Nanobody substitutions against a Photobacterium DUF1311 domain-containing protein

Target sequence: MSKLLTNVTLATAFLVPVFFSYANAAEPAGNSIVVQSCVENQNLDEQGLIHCYQQAEMTAKDQVFNLSGQGEHYKTSINKRCQQLEVQLKSNTTLIKSEKAAKIAACYANGWSNARDEVLNEKY

Starting nanobody (VHH): QVQLVESGGGLVQAGGSLRLSCAASGYISAIFAIGWFRQAPGKEREGVAAMDFVTDSTLYADSVKGRFTISRDKGKNTVYLQMDSLKPEDTATYYCAAQVGYGPGAKYRHWGQGTQVTVSS

Here is the predicted structure of the unmutated complex.
Amino acid sequence: MSKLLTNVTLATAFLVPVFFSYANAAEPAGNSIVVQSCVENQNLDEQGLIHCYQQAEMTAKDQVFNLSGQGEHYKTSINKRCQQLEVQLKSNTTLIKSEKAAKIAACYANGWSNARDEVLNEKY
Amino acid sequence: QVQLVESGGGLVQAGGSLRLSCAASGYISAIFAIGWFRQAPGKEREGVAAMDFVTDSTLYADSVKGRFTISRDKGKNTVYLQMDSLKPEDTATYYCAAQVGYGPGAKYRHWGQGTQVTVSS
């Protein structure tokens, strides 16, 4: 260990890179409540989990477009992030197809649910 | 539901080694990353090591680089923390946690119960 860093700098750098693909060292706002409810539902199989994510995506996307003029802006940023995830998953050799499908669905569900929350916070 | 259970903690002399296990169950396909965290009495919890399940990349806190190694079982439901060259300052309760969200603001929201590691001089 050659360079001594401050505890604040080390903790900040560790938290941000550990969460791969995103740059927030503080405790992030996290998953939307809707996405979290999918994960916490004990009665779903894997296809049910994917369906739950897809329903959350569709609902939140409709709400963003109905509540805001920024629907296309959110669509562009969410597609960019989740298409980057899809590229990374294509290179992955340890996950099976259904696991990859679940992660892709979660990306879109989380993206649109967070966009909805942002739109609601700005309006109200 | 995602559930995590740690095991493998114990008492060890400085310079010794331990291997912690984090067994995951439930919606394994929802897990984007597993991280190891530790907390000594009276101190804030800190990140130790993590594995990204999309890229299989690993990351370590500077204080443990070269001494600790995170790995994943081929069966895919267990993540390990191999701890070598242990020091008294490594004494803490060690937790594994899972990140199930993706994108800005994702958090480690699923936590195990913790396992105690005590390193005596």
């Amino acid at each position: 260990m050659s360079k001594l860093l401050t505890n604040v700098t080390l903790a900040t750098a560790f938290l941000v890179p550990v969460f791969f693909s995103y740059a927030n060292a503080a405790e992030p706002a996290g998953n939307s409540i809707v996405v979290q409810s999918c994960v916490e539902n004990q009665n779903l199989d894997e296809q049910g989990l994917i369906h739950c994510y897809q329903q959350a995506e569709m609902t939140a996307k409709d709400q963003v477009f109905n509540l805001s003029g920024q629907g296309e802006h959110y669509k562009t940023s969410i597609n960019k992030r989740c298409q980057q995830l899809e590229v990374q998953l294509k290179s992955n050799t340890t996950l099976i197809k259904s696991e990859k499908a679940a992660k892709i669905a979660a990306c879109y569900a989380n993206g649109w649910s967070n966009a909805r929350d942002e739109v609601l916070n700005e309006k109200y | 539901q995602v559930q995590l259970v740690e095991s493998g903690g114990g008492l060890v002399q400085a310079g010794g080694s331990l291997r912690l296990s984090c067994a995951a169950s439930g919606y394994i396909s929802a897990i984007f990353a597993i991280g190891w965290f530790r907390q000594a009495p009276g101190k804030e919890r800190e990140g130790v090591a993590a594995m990204d399940f999309v890229t299989d990349s690993t990351l370590y806190a500077d204080s443990v680089k070269g001494r600790f190694t995170i790995s994943r079982d081929k069966g895919k439901n267990t993540v390990y923390l191999q701890m070598d060259s242990l020091k008294p300052e490594d004494t803490a309760t060690y937790y594994c946690a899972a990140q199930v969200g993706y994108g800005p603001g994702a958090k480690y929201r699923h936590w195990g119960q913790g396992t105690q590691v005590t390193v005596s001089s």

The site on the DUF1311 domain-containing protein was largely helical, with some flanking loops. The binder's CDR1 lay against target V39, L44, L49, E99 and K103, its CDR2 met target L85, Q88, L89 and N92, and its CDR3 reached target F19, Q36, R81 and N110, among others. Residues are numbered sequentially along each chain, without an antibody numbering scheme. All structures and binding effects here were computed, and none was measured.

Round 1 tested S29R in CDR1, where the serine rested against target E99 and hydrogen-bonded through its backbone to target K103. Computationally, the binder carrying S29R bound very unfavorably compared with the starting design. No reliable complex emerged, so contacts could not explain the result. The starting design remained the current lead.

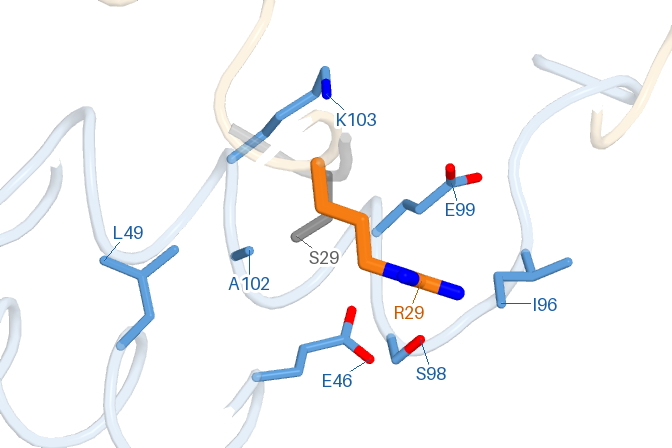
S29R near target E46, E99 and K103, with the old side chain in gray, the new one in orange and target residues in blue. Each close-up shows one of several predicted models, with close polar atoms joined by dashes; only those that persist from model to model count as bonds in the text.

Round 2 tested G101D+G103L in CDR3. Binder G101 had only grazed target N31, and G103 target Y22 and R81. The pair amounted to a predicted upgrade to binding and became the current lead. The binder shifted, with L103 packing against target N110 and N114 and D101 lightly touching target V35 and N110. Side chains probably filled space the glycines had left empty, though neither substitution could be credited alone.

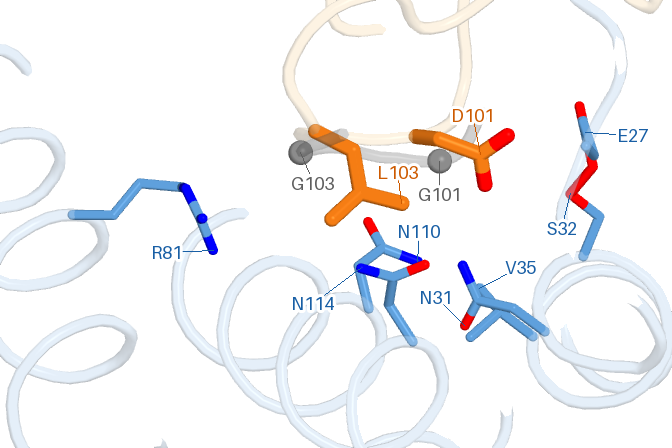
G101D+G103L near target N31, V35, R81, N110 and N114.

Round 3 tested D101L, replacing the aspartate that skimmed target V35 and N110. Predicted binding went down sharply. The leucine packed on target V35 in a shifted pose, and binder H110 gained a hydrogen bond to target Q36, but binder Y102 lost its backbone bond to target N110 and Y108 left target F19. These largely polar surroundings may have suited a carboxylate better than a hydrocarbon.

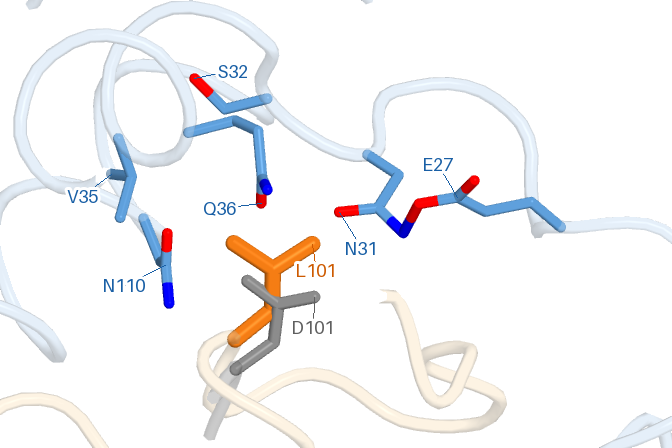
D101L near target N31, V35, Q36 and N110.

Round 4 tested S29L. In the current lead, the serine hydrogen-bonded to target E46 as well as contacting E99 and K103. The variant's modelled grip was far looser than before. Leucine added packing on target A102 but could not bond to E46, and as the pose moved, binder Y102 lost target R81 and N110. The missing hydroxyl was a likely cause.

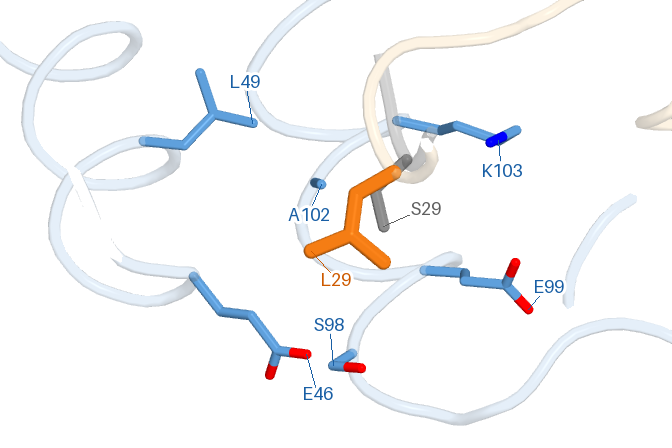
S29L near target E46, E99, A102 and K103.

Round 5 tested F32L+V100I. Binder F32 had packed against target K103 and A106, while V100 had no persistent partner. Computationally, this binder bound much less favorably than the current lead. It could not be placed on the target with confidence, leaving both the cause and each substitution's share unresolved.

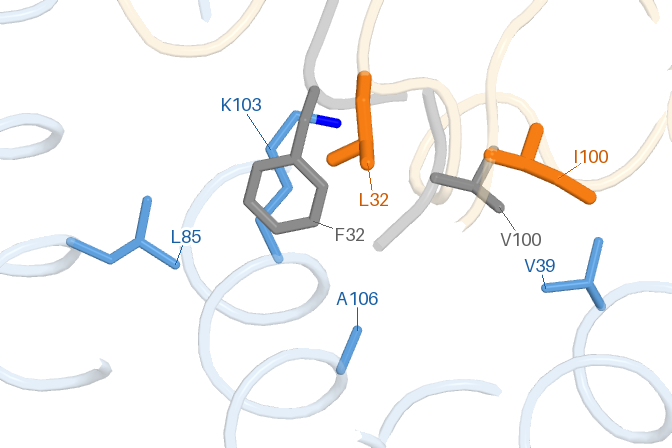
F32L+V100I near target V39, L85, K103 and A106.

Round 6 tested I31T+K107R. Binder I31 had bonded through its backbone to target K103, and K107 had leaned on target E27. The pair read as a downgrade to predicted binding. T31 kept the backbone bond and R107 formed a salt bridge with target E27, but the binder moved and its Y27 lost hydrogen bonds to target N41 and L44. Those losses may have outweighed the new charge pair.

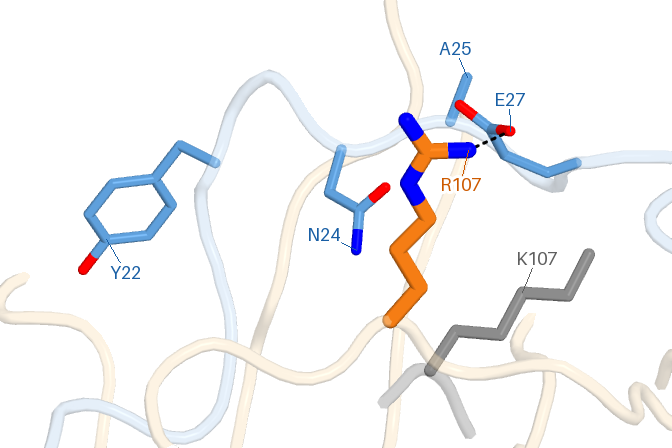
K107R near target Y22, N24, A25 and E27.

Round 7 tested D56F in CDR2, where the aspartate hydrogen-bonded to target N92 and T94. Computed binding stayed about level, and the substitution was not kept. The ring lay against target T94 and L95 in an altered pose, while binder F53 lost its backbone bond to target N92. New hydrophobic contact appeared to roughly repay the lost polar bonds.

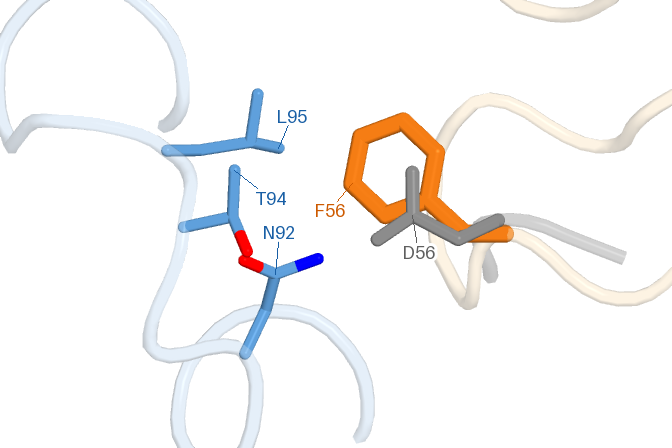
D56F near target N92, T94 and L95.

Round 8 tested K107R alone, at the lysine that touched target E27. The variant's predicted grip was neither appreciably tighter nor looser, and the current lead stood. Arginine settled on target P28, while binder L59 and Y108 lost target F20 and F19, respectively. Either basic residue seemed acceptable, suggesting that the decline in round 6 came from I31T or from the combination.

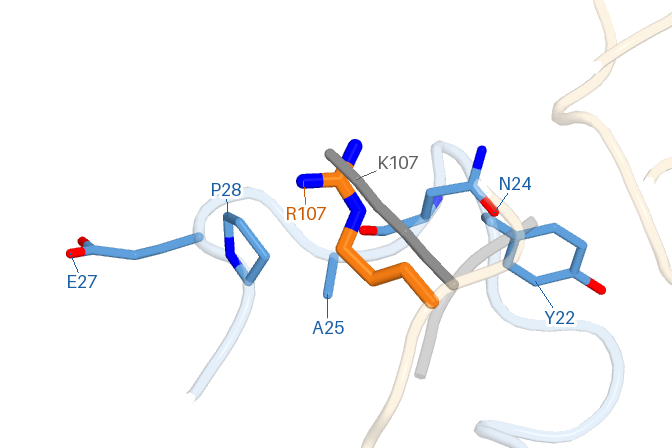
K107R near target A25, E27 and P28.

Round 9 tested Y27L in CDR1. The tyrosine had packed against target V39, N41, L44 and L49 and hydrogen-bonded to the backbones of N41 and L44. Computationally, the binder carrying Y27L bound favorably compared with the current lead, and replaced it. Leucine nestled among target V39, L44, D45 and L49, binder A30 reached target V39, and D101 gained a hydrogen bond to target N110. A compact aliphatic side chain probably fitted this mostly hydrophobic patch well enough to make the tyrosine's bonds dispensable.

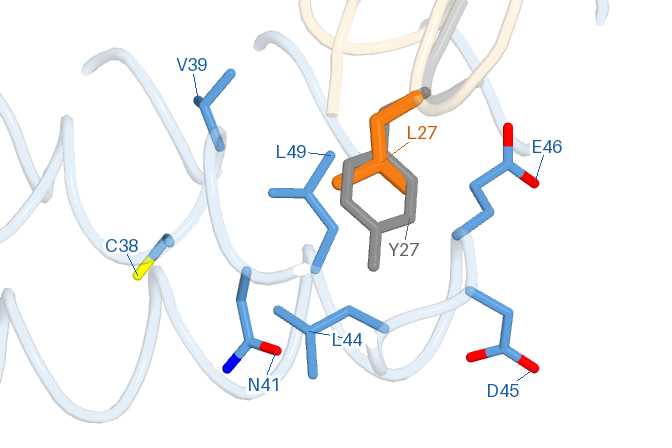
Y27L near target V39, N41, L44, D45 and L49.

Round 10 tested L103V, shortening the leucine that spanned target N110 and N114. It counted as a downgrade to modelled binding. Valine reached only N110, the pose changed, and binder D101 lost its bond to that same target residue. Leucine's extra reach seemed to help seat CDR3 along the helix.

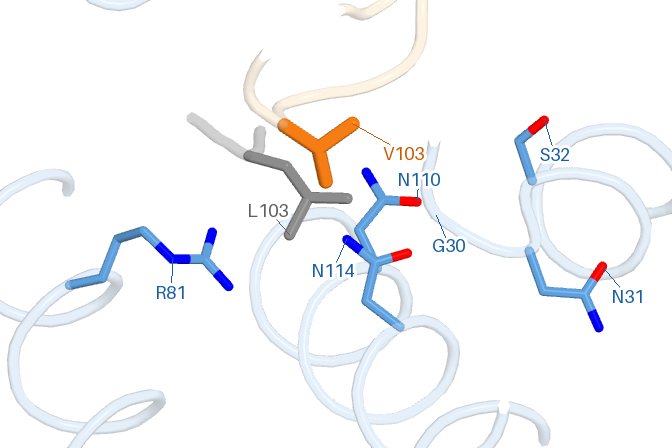
L103V near target R81, N110 and N114.

Round 11 tested F53Y+L59F. Binder F53 had made a backbone hydrogen bond to target N92, and L59 had covered target P17, F19 and F20. Predicted binding essentially stayed put, and the pair was not carried forward. The tyrosine retained the backbone bond, whereas F59 found no lasting contact. Packing on that target loop therefore seemed to contribute little, although compensation between the substitutions remained possible.

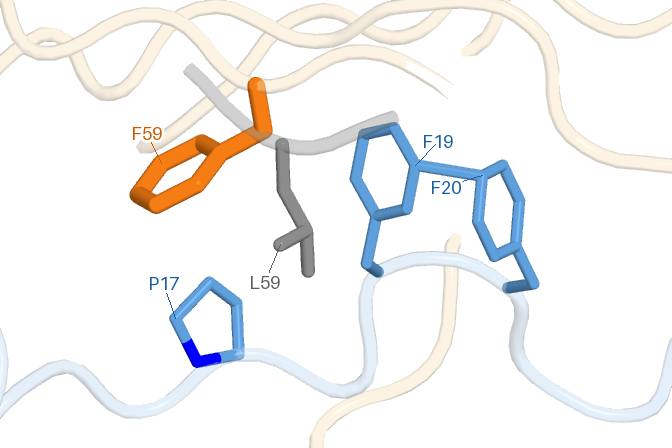
L59F near target P17, F19 and F20.

Round 12 tested V100T, at a valine that by now rested on target V39. The variant's computed grip was tighter than before, and it became the current lead. Threonine preserved that packing and hydrogen-bonded to target Q36, as did neighboring binder D101, although K107 left target E27. Being close to valine in shape, threonine probably added a polar partner without sacrificing fit.

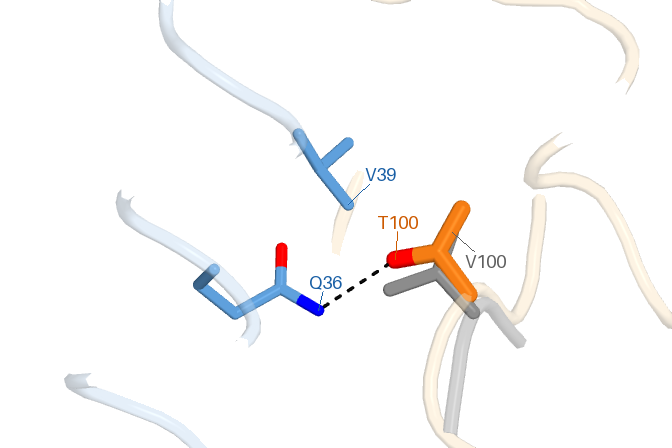
V100T near target Q36 and V39.

Round 13 tested F53L+D101Y. The backbone of binder F53 had bonded to target N92, and D101 to target Q36 and N110. Computationally, this binder bound far less favorably than the current lead. L53 hardly met N92. Y101 packed on target N31, V35 and N110 and bonded to the backbone of S32, but the aspartate's bonds vanished, along with those from binder T100 to Q36 and Y102 to N110. Disruption of this polar network was a plausible cause, though F53L may have contributed.

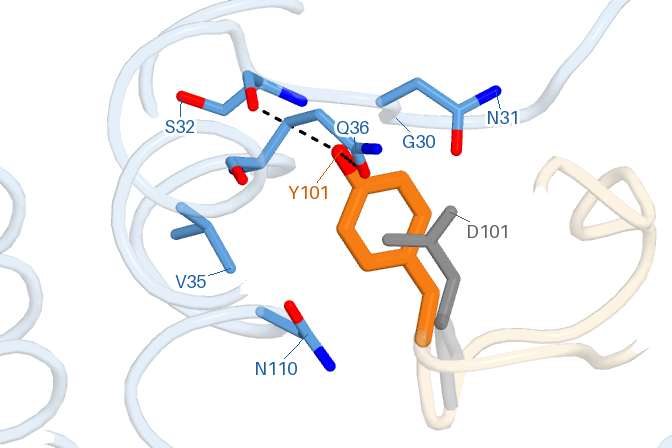
D101Y near target N31, S32, V35, Q36 and N110.

Round 14 tested S29Y, at the serine that bonded to target E46 and K103 and touched E99. This was a predicted downgrade to binding. Tyrosine packed more widely, hydrogen-bonded to target S98 and held E46 and K103 through its backbone, while binder D101 lost its bond to target N110. A large residue could evidently fit, but its extra contacts apparently did not replace serine's closely placed hydroxyl.

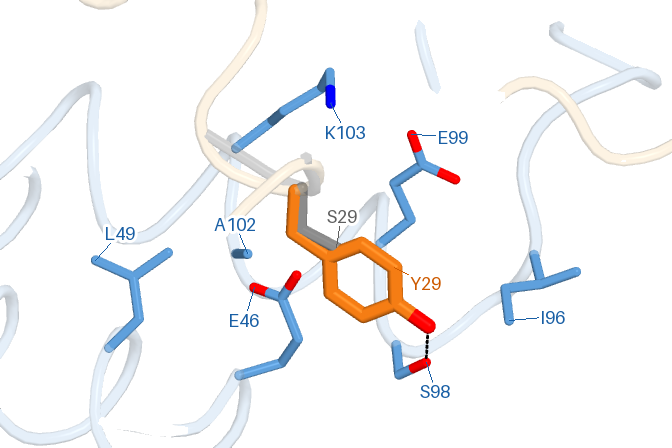
S29Y near target E46, S98, E99, A102 and K103.

Round 15 tested V54I+Q99S. Binder V54 had sat against target L85, Q88 and L89 with a backbone bond to N92, and Q99 had brushed target P17, V18 and F19. Modelled binding went down. Isoleucine added target F20 and K103, while S99 had no consistent partner. The binder shifted, and T100 and D101 lost their bonds to target Q36, with D101 also releasing N110. That may have cost more than the packing gained, but neither substitution was isolated.

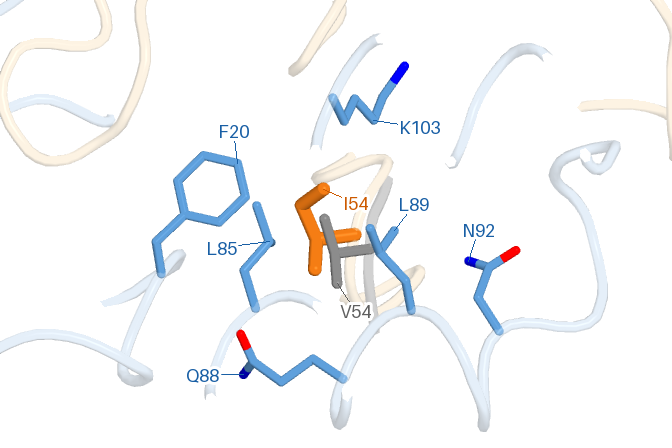
V54I near target F20, L85, Q88, L89 and K103.

Round 16 tested T55H+D101W. Binder T55 had scarcely reached target Q88, while D101 bonded to target Q36 and N110. The variant's predicted grip was much looser than before. Histidine packed on Q88 and tryptophan on target N31 and N110, but the aspartate's bonds disappeared, as did the one from binder T100 to Q36. Although T55H could not be excluded, the result again suggested that bulk was a poor substitute for aspartate.

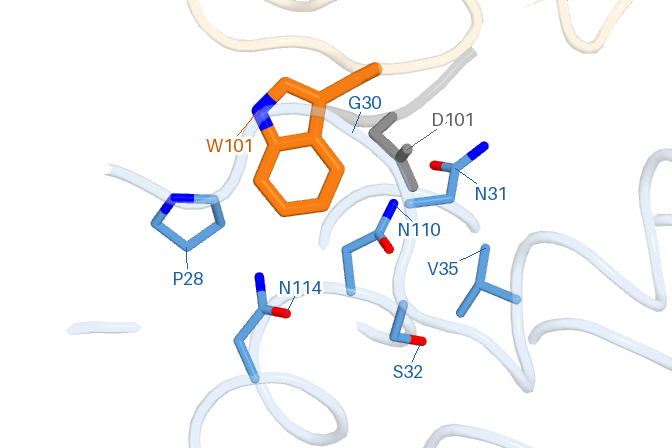
D101W near target N31, V35, N110 and N114.

Round 17 tested S29A+A30S. Binder S29 had contacted target E46, E99 and K103, and A30 had touched target V39. Computationally, the binder carrying both bound very unfavorably compared with the current lead. Both positions kept their packing, but the hydrogen bond to E46 was gone, as was the one from binder D101 to target N110. Removing a hydroxyl beside a glutamate, adding one beside a valine, or both could have been responsible.

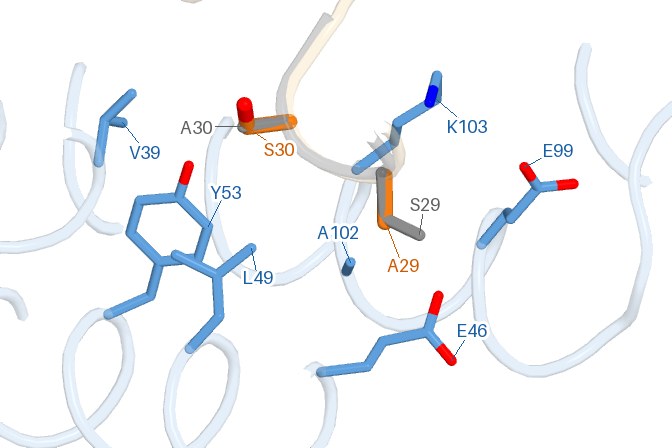
S29A+A30S near target V39, E46, E99 and K103.

Round 18 tested R109K in CDR3, where the arginine hydrogen-bonded to target S32 and lay against Q36. It amounted to a large downgrade to predicted binding. Lysine only skimmed target G30 and Q36, binder T100 and D101 lost their bonds to Q36, and Y102 lost its backbone bond to target N110. Since the charge was unchanged, arginine's reach and broad guanidinium group probably helped organize this region.

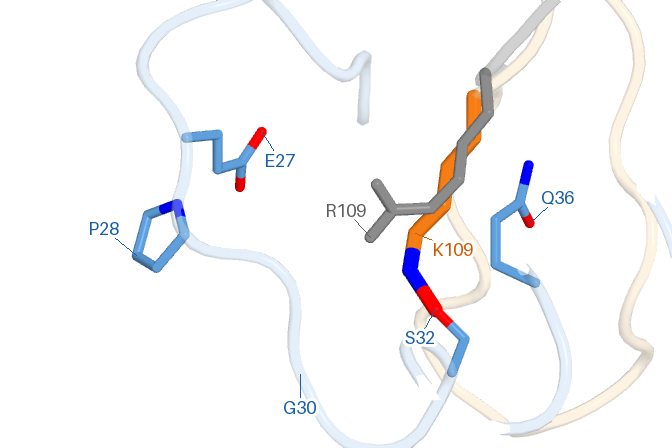
R109K near target G30, S32 and Q36.

The best design overall came from round 12 and carried Y27L+V100T+G101D+G103L. It was predicted to bind far better than the starting nanobody, and its interface was modelled with confidence.

Final sequence: QVQLVESGGGLVQAGGSLRLSCAASGLISAIFAIGWFRQAPGKEREGVAAMDFVTDSTLYADSVKGRFTISRDKGKNTVYLQMDSLKPEDTATYYCAAQTDYLPGAKYRHWGQGTQVTVSS

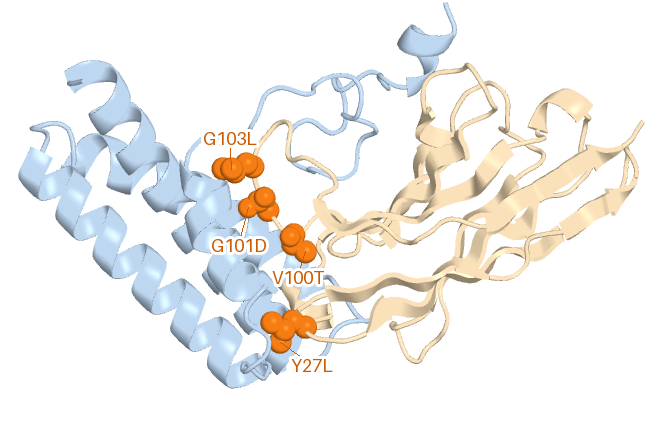
The whole final complex, with the target in pale blue, the binder in pale orange and the side chains of Y27L+V100T+G101D+G103L as orange spheres.

Against this target, the predictions favored a polar CDR3 network around target Q36 and N110. On the binder, that meant threonine at 100 to combine packing with a hydrogen bond, aspartate at 101 to link both target amides, leucine at 103 to reach target N114, and arginine at 109. In CDR1 they favored leucine at 27 for the patch of target V39, L44 and L49, and serine at 29 facing target E46. Binder F32, V54 and Y102 supplied further hydrophobic packing, though none was varied alone.

The predictions disfavored hydrophobic or aromatic residues at binder position 101, every tested replacement of S29, and even the conservative L103V and R109K, with some of the evidence at 29 and 101 coming from paired substitutions. D56F, K107R and F53Y+L59F were tolerated without gain. Across these designs, added contacts did not improve predicted binding when they came at the expense of the hydrogen bonds to target Q36, E46 and N110.